Mutating a nanobody against CutA

The target is the bacterial divalent-cation tolerance protein CutA: MSEAVRVVLCTCPDQDVAESIAESLVARRLAACVNILPGVMSVYRWQDVIEKEEEVQLLIKTTDERMAELVEQILFEHPYDVPEVIAPPAVDGHDAYLEWVRQCTRVQQ

The starting nanobody, numbered sequentially rather than by an antibody scheme: QVQLVESGGGLVQAEGSLRLSCLVSGDISFNYAMGWYRQAPGKQREFVARISSSGRTNYADSVRGRFTISKDNSKKTLYLQMGSLQPEDTAVYYCRLMRRASYWGQGTQVTVSS

In silico complex, binder last:
């Protein structure tokens, strides 16, 4: 059974944090690819007030095997105390691309 | 009630130095990441430097080697030591306590004359 591919959603406070985390995850083989989507407006309730804040969205392509270490690395680097790091259920798609993601995130021995 | 107050801005000649301070007041732990941002007239606010809760630092490429971010936990104060200042560094400088929602200071003006 091939290792499940996951897309992880992580929201960053600015482009600098987004680029730093993305480069770190790829360099550590925790992600195959990270999309950096600028211009995201986050709307949320904080202390009973509706807040709006510009943020940057990461879409992280990885595998179930690397999920725990990926989350740990994001928490280490992310400036927020409770950063948004969430992953939908496993992904299906183009087999060759999914296999490339598995190859890029394989633990080196 | 948390407040961030910047100080230390002013007018300085090119190649000069300034030290900015940001005092954090209120009942809040001083263990969040903090940063400096700046905004020149007609431009978007941009990242300058940040320091993590563990003390790791990051800098924008435009200021690396010239600016140093630090903090003093006992004084609840964030610092930005700015050296080799150039006219392009002219901006309002803001400190940020980096959490969601972030706290921002009101800003301090830095003007670098040629």
């Amino acid at each position: 059974m091939s290792e499940a591919v996951r897309v992880v959603l992580c929201t960053c406070p600015d482009q600098d944090v987004a680029e730093s985390i993305a480069e770190s995850l790829v360099a550590r083989r925790l992600a195959a690819c990270v999309n950096i989507l600028p211009g995201v407006m986050s709307v949320y309730r904080w202390q009973d007030v509706i807040e709006k804040e510009e943020e940057v969205q990461l879409l992280i392509k990885t595998t179930d095997e690397r999920m725990a270490e990926l989350v740990e690395q994001i928490l280490f680097e992310h400036p927020y105390d409770v950063p948004e790091v969430i992953a939908p259920p496993a992904v299906d798609g183009h087999d060759a691309y999914l296999e490339w993601v598995r190859q890029c995130t394989r633990v080196q021995q | 009630q948390v407040q961030l107050v910047e100080s230390g801005g002013g007018l300085v000649q090119a190649e000069g130095s300034l030290r900015l301070s940001c005092l954090v007041s209120g009942d809040i732990s001083f263990n969040y990441a903090m940063g400096w941002y700046r905004q020149a007239p007609g431009k978007q606010r941009e990242f300058v430097a940040r320091i993590s809760s563990s003390g790791r630092t990051n800098y924008a490429d435009s200021v690396r080697g010239r600016f140093t971010i630090s903090k003093d936990n006992s004084k609840k104060t964030l610092y930005l030591q700015m050296g080799s200042l150039q006219p392009e560094d002219t901006a309002v400088y803001y400190c940020r306590l980096m959490r969601r929602a972030s706290y921002w200071g009101q800003g301090t003006q830095v003007t670098v004359s040629s």

Every structure and outcome here comes from computation, with no affinity ever measured.

Round 1 mutates the starting design, our first parent. Binder Y32, in CDR1, rests against target D81, while binder R50, in CDR2, forms a salt bridge with target D16 and touches V17. Do Y32N and R50G together improve predicted binding?

Prediction: No, they make it far worse, leaving no reliable bound structure. Losing the salt bridge is a plausible cause, but the two mutations cannot be separated here. The parent stays.

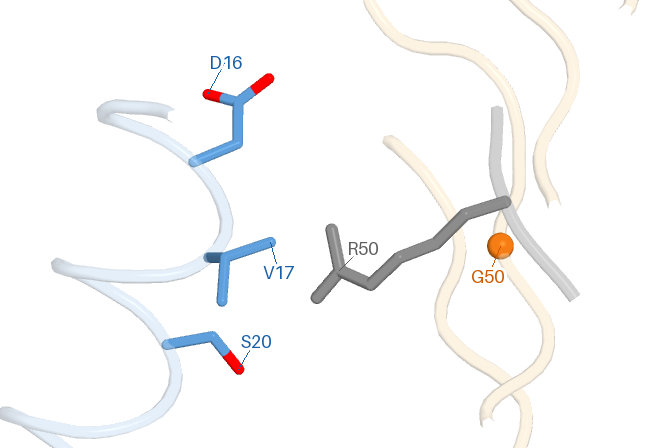
R50G near target D16, V17 and S20, with the old side chain gray, the new residue orange and the target blue. Dashes in these pictures mark polar contacts in a single prediction; the discussion ignores those that don't recur across predictions.

Round 2 turns to binder S54, a CDR2 residue with no lasting hold on the target. Should we expect S54D to boost binding?

Prediction: Yes, a boost is likely. The aspartate makes no lasting contact either, so the contacts do not explain the gain. S54D is carried forward in the new parent.

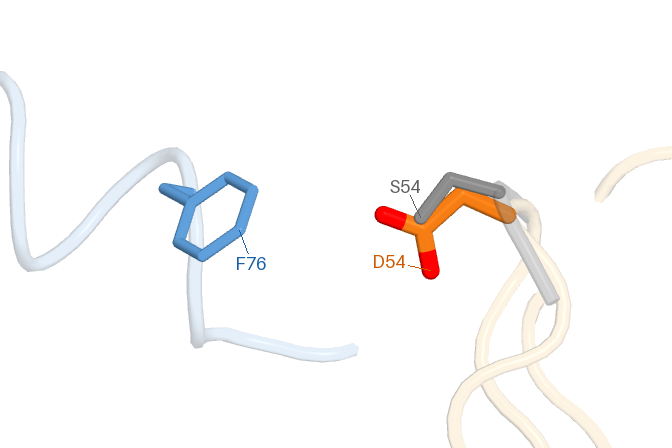
S54D with target F76.

In round 3, binder A33 in CDR1 lies against target P79, and binder R96 in CDR3 grazes target P13, E53 and Y80. Does the variant with A33P and R96Y show enhanced predicted affinity over the parent?

Prediction: No, greatly diminished, with no trustworthy placement on the target. Proline restricts the backbone, and tyrosine replaces a flexible cation with a rigid ring, so either could be responsible. Neither is kept.

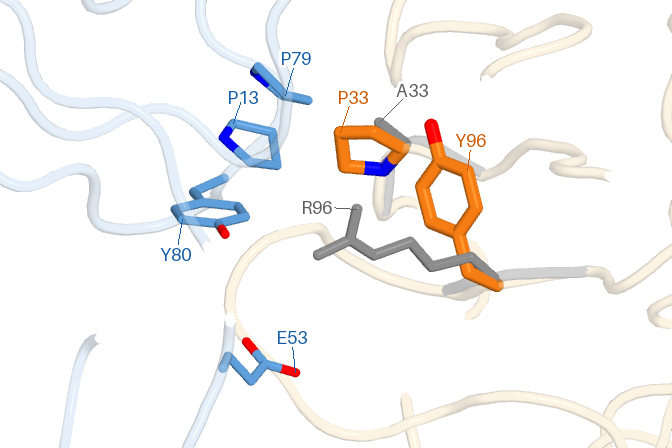
A33P and R96Y laid onto the earlier pose, with target P13, E53, P79 and Y80.

Round 4 takes binder Y103 in CDR3, which hydrogen-bonds to target W46. Can you tell whether Y103I improves or worsens modelled binding?

Prediction: Neither; it looks neutral. Isoleucine loses hold of W46, and binder R100 loses its hydrogen bond to target S42. Both bonds therefore seem dispensable here. With nothing gained, the parent stays.

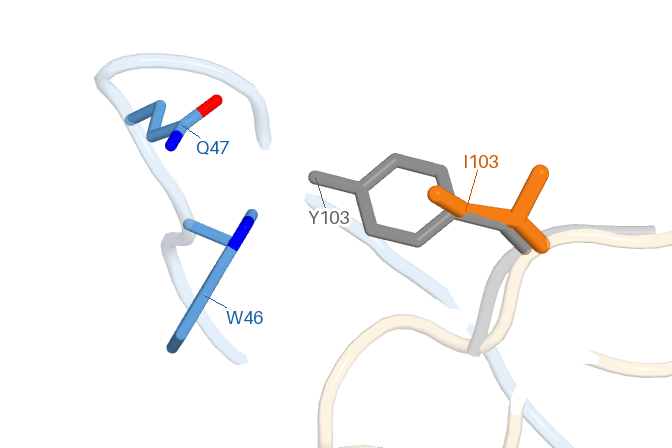
Y103I with target W46 and Q47.

Round 5 returns to binder Y32, whose ring sits against target D81. Hypothetically, would Y32H make the model bind worse or better?

Prediction: Neither better nor worse. Histidine only brushes D81, which suggests that close packing there contributes little. The parent keeps its tyrosine.

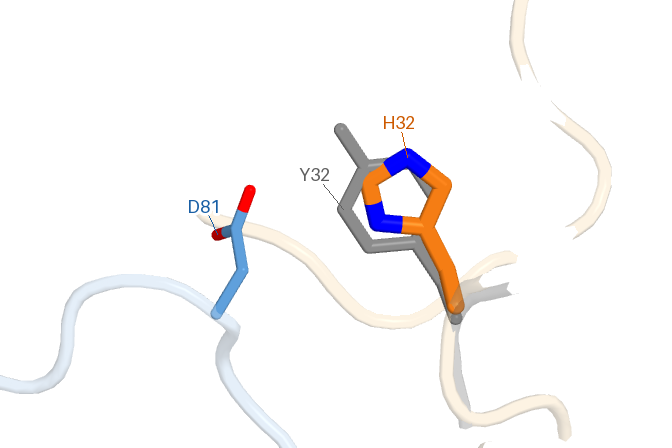
Y32H with target D81.

Round 6 changes only binder R96, with its light touch on target P13, E53 and Y80. Is the R96Y variant predicted to bind more strongly?

Prediction: No, it appears to bind far more weakly, with no convincing complex. R96Y alone could thus account for round 3, leaving A33P unjudged. Such faint contacts hardly explain the loss; the arginine may complement the acidic surface near E53 or support the shape of CDR3. It stays.

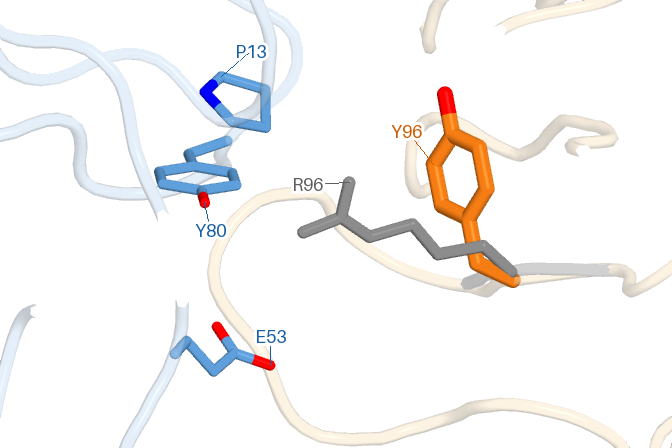
R96Y laid onto the earlier pose, with target P13, E53 and Y80.

Round 7 pairs binder Y32, beside target D81, with binder R99, a CDR3 residue lying against target W46. Do Y32F and R99S improve predicted binding?

Prediction: No, they make it worse. Phenylalanine still meets D81, but serine leaves W46 and merely skims target Y80 and D81. Binder M98 gains packing on Y80, the binder R100 backbone hydrogen-bonds to D81, and binder W104 bonds to target E53. Yet R100 loses its hold on target S42, Y44 and E84. CDR3 seems to shift unfavorably, though neither mutation is isolated. Both are dropped.

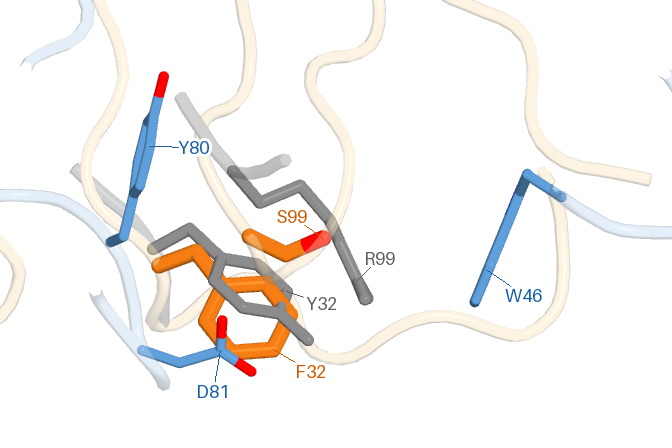
R99S and Y32F with target W46, Y80 and D81.

Round 8 keeps the positive charge at binder R99, the neighbor of target W46. Should we expect R99K to boost binding?

Prediction: No, expect a decline. Lysine still lies against W46. The bond from binder R100 to target S42 disappears, but that carried no clear cost in round 4. Perhaps arginine's flat guanidinium suits the tryptophan ring better than lysine's compact amine does. R99 remains.

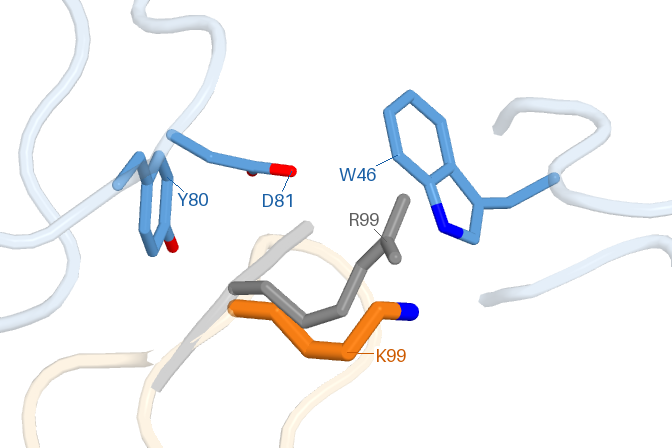
R99K with target W46, Y80 and D81.

In round 9, the parent's R50 pairs with target D16 and leans on V17 and P79. Does the R50V variant show enhanced computed affinity?

Prediction: No, sharply diminished, and no dependable binding mode emerges. Valine is hydrophobic like V17 and P79, but it is short and offers D16 no countercharge, which probably matters more. The parent stands.

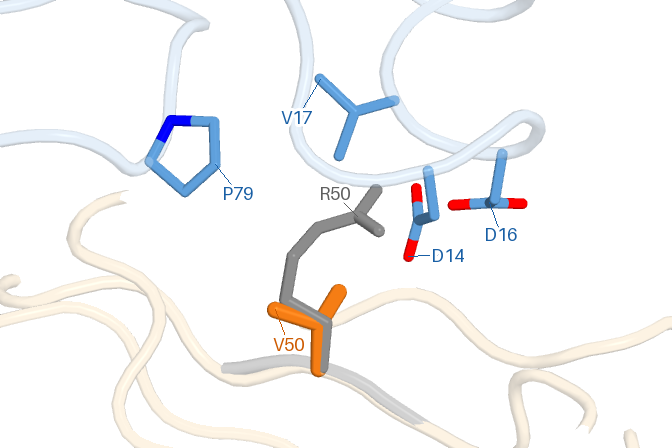
R50V laid onto the earlier pose, with target D14, D16, V17 and P79.

Round 10 puts a large aromatic residue in place of binder R50, the partner of target D16, V17 and P79. Can you tell whether R50Y improves or worsens modelled binding?

Prediction: It worsens it greatly, again without a credible complex. Bulk and a hydroxyl apparently cannot substitute for the ion pair, so R50 is retained.

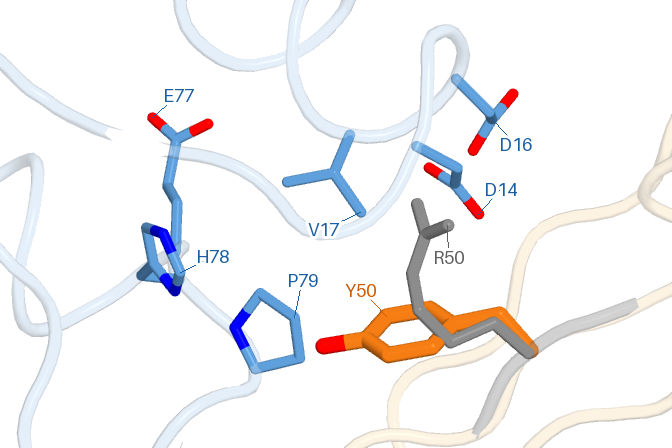
R50Y laid onto the earlier pose, with target D14, D16, V17, E77, H78 and P79.

Round 11 trims the same binder arginine, with the same contacts, to a methyl group. Hypothetically, would R50A make the model bind worse or better?

Prediction: Much worse, and the nanobody cannot be placed with confidence. Alanine is unlikely to clash, so the loss points to missing interactions rather than crowding. The parent is unchanged.

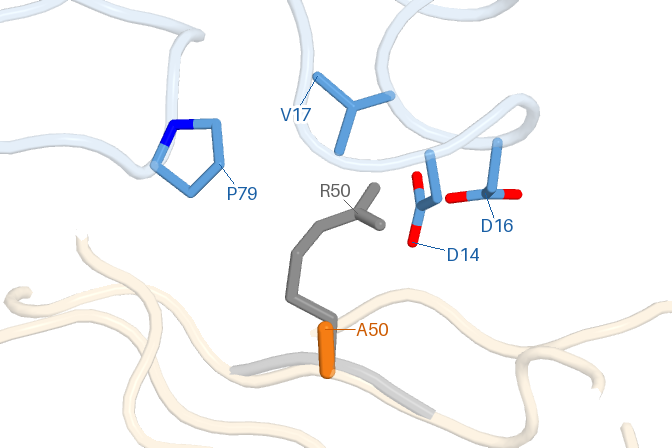
R50A laid onto the earlier pose, with target D14, D16, V17 and P79.

Round 12 reverts binder D54, which has no stable target contact, and replaces binder R99, which rests on target W46. Is the variant with D54S and R99T predicted to bind more strongly?

Prediction: No, it appears to bind far more weakly, with no reliable docked structure. It undoes an earlier gain and removes an arginine that even lysine could not replace, so both mutations may contribute. Neither is adopted.

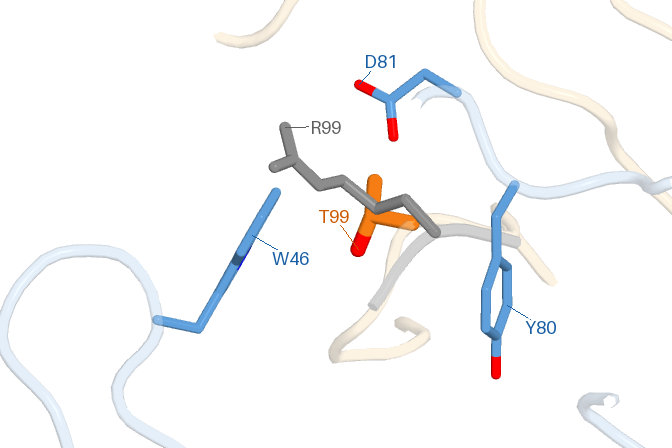
R99T with target W46, Y80 and D81.

Round 13 works within CDR3, where binder M98 contacts target P13 and P79, and binder A101 sits against target Y44 and W46. Do M98I and A101P improve predicted binding?

Prediction: Yes. Both keep their contacts, while isoleucine adds target Y80 and proline adds target E51. A branched hydrophobe may fit snugly among the target's prolines and tyrosine, and the binder's new proline may stiffen the loop while facing aromatic rings. The credit cannot be divided. Both join S54D in the new parent.

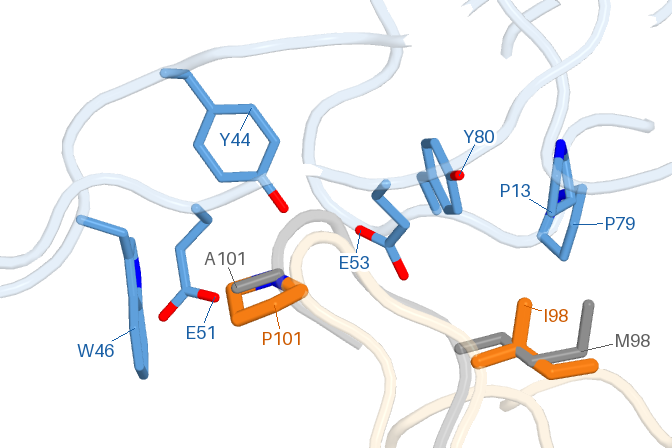
A101P and M98I with target P13, Y44, W46, E51, E53, P79 and Y80.

In round 14, binder R99 lies on target W46, and binder P101 nestles against target Y44, W46 and E51. Should we expect R99F with P101K to boost binding?

Prediction: No, expect a steep decline. Both new residues touch W46, lysine forms a salt bridge with E51, and the binder R100 backbone bonds to Y44. However, position 101 stops packing against Y44, R100 loses target S42, and binder R50 loses target P79. The new ion pair evidently cannot offset the combined changes, and the parent stays.

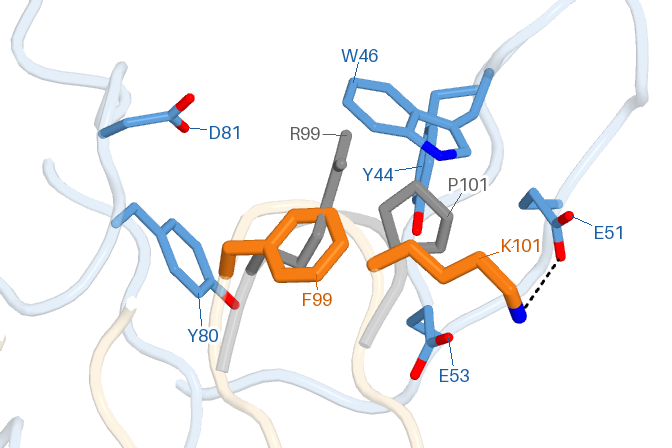
P101K and R99F with target Y44, W46, E51, E53, Y80 and D81.

In round 15, binder I98 fits against target P13, P79 and Y80, while binder S102 in CDR3 hydrogen-bonds to target E53 through both backbone and side chain. Does the variant with I98V and S102L show enhanced predicted affinity?

Prediction: No, greatly diminished. Valine no longer reaches Y80, and leucine presses on E53 and Y80 without either hydrogen bond. Binder R50 and R100 also lose target P79 and S42, respectively. Covering a carboxylate with a hydrophobe is probably costly, though the shorter valine may share the blame. Both are discarded.

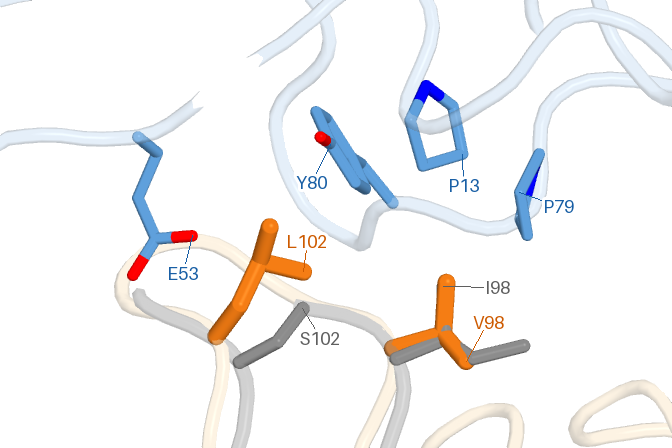
I98V and S102L with target P13, E53, P79 and Y80.

Round 16 changes only binder P101, which contacts target Y44, W46 and E51. Can you tell whether P101T improves or worsens modelled binding?

Prediction: It worsens it. Threonine keeps W46, loses E51 and exchanges packing on Y44 for a hydrogen bond. Binder R100 gains a backbone bond to Y44 and loses target S42. Proline's shape and rigidity seem worth more than the added polar bonds, so it stays.

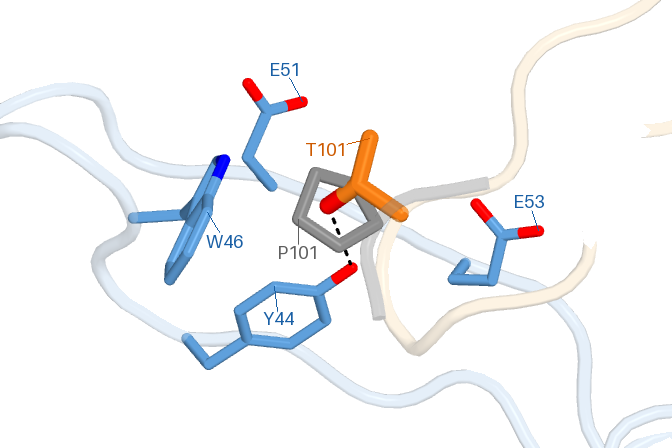
P101T with target Y44, W46, E51 and E53.

Round 17 shrinks binder Y32, next to target D81, and enlarges binder I98, among target P13, P79 and Y80. Hypothetically, would Y32A with I98F make the model bind worse or better?

Prediction: Much worse. Alanine loses D81, while phenylalanine keeps isoleucine's partners. Binder R99 leaves target W46 and forms a salt bridge with D81, and binder S102 loses its backbone bond to target E53. The larger ring may displace CDR3, or the space left by Y32 may let it move. The parent holds.

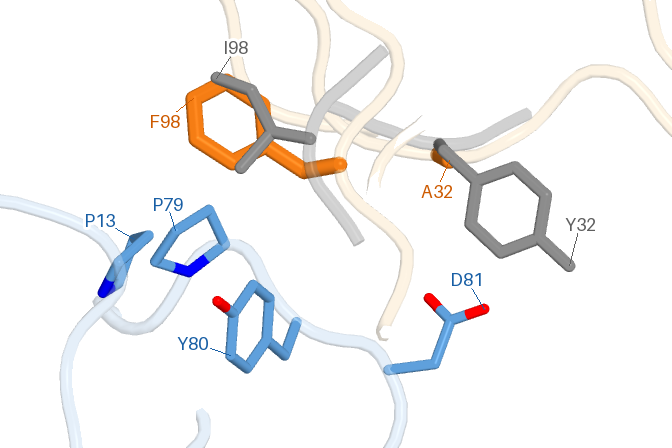
I98F and Y32A with target P13, P79, Y80 and D81.

Round 18 revisits binder R50 in the parent with I98 and P101, where it still pairs with target D16 and touches V17 and P79. Is R50Y now predicted to bind more strongly?

Prediction: No, it appears to bind far more weakly. This time a complex is modelled, but tyrosine retains only V17. The altered CDR3 apparently cannot compensate for the missing salt bridge, and R50 stays.

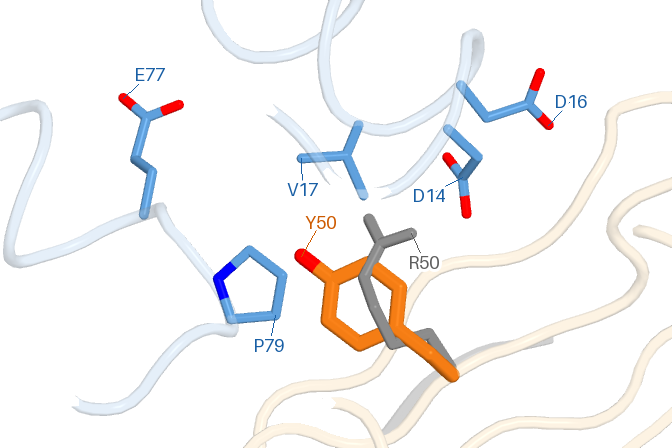
R50Y with target D14, D16, V17, E77 and P79.

Round 19 changes binder I98 alone, in its place against target P13, P79 and Y80. Does I98W improve predicted binding?

Prediction: No, it makes it far worse, with no believable bound arrangement. Tryptophan is probably too large for a space that accommodates methionine or isoleucine. It is not kept.

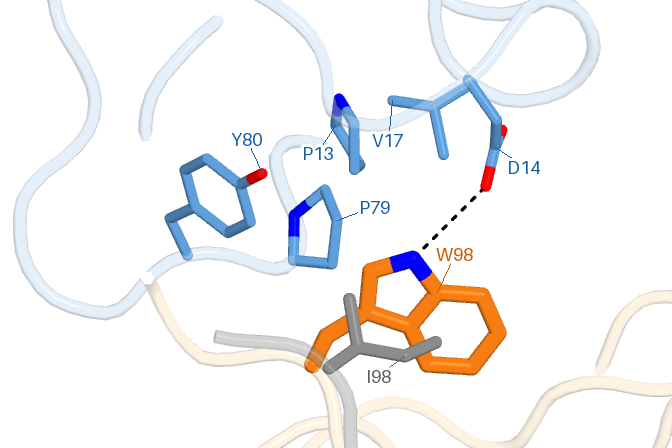
I98W with target P13, D14, V17, P79 and Y80.

The best design overall comes from round 13 and carries S54D, M98I and A101P. It is predicted to bind far better than the start, with moderate confidence in its interface.

Its sequence is: QVQLVESGGGLVQAEGSLRLSCLVSGDISFNYAMGWYRQAPGKQREFVARISSDGRTNYADSVRGRFTISKDNSKKTLYLQMGSLQPEDTAVYYCRLIRRPSYWGQGTQVTVSS

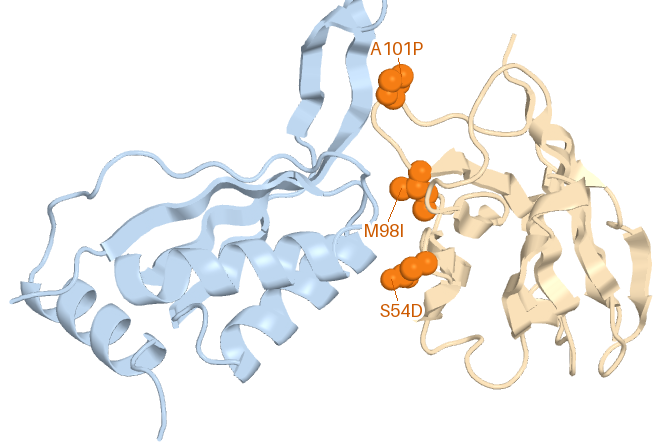
The whole final complex, with the target pale blue, the binder pale orange and the changed side chains as orange spheres.

So what does CutA want from a binder? The predictions favor arginine at binder position 50, paired with target D16. In CDR3 they favor a medium-sized hydrophobe, isoleucine, at 98 against target P13, P79 and Y80, arginine at 99 on target W46, and proline at 101 against target Y44, W46 and E51. Serine at 102 supplies hydrogen bonds to target E53, though it is never mutated alone. Binder R96 and D54 are also favored, for reasons their contacts leave unclear.

Binder R100 forms salt bridges with target E55 and E84, and the binder's Y37, F47 and R56 meet target D14, D16 and F76, respectively, but their importance is untested. Y32H and Y103I are tolerated without benefit. The predictions argue against removing the charge at 50, putting bulky rings at 96 or 98, and trading the snug packing of CDR3 for extra polar contacts.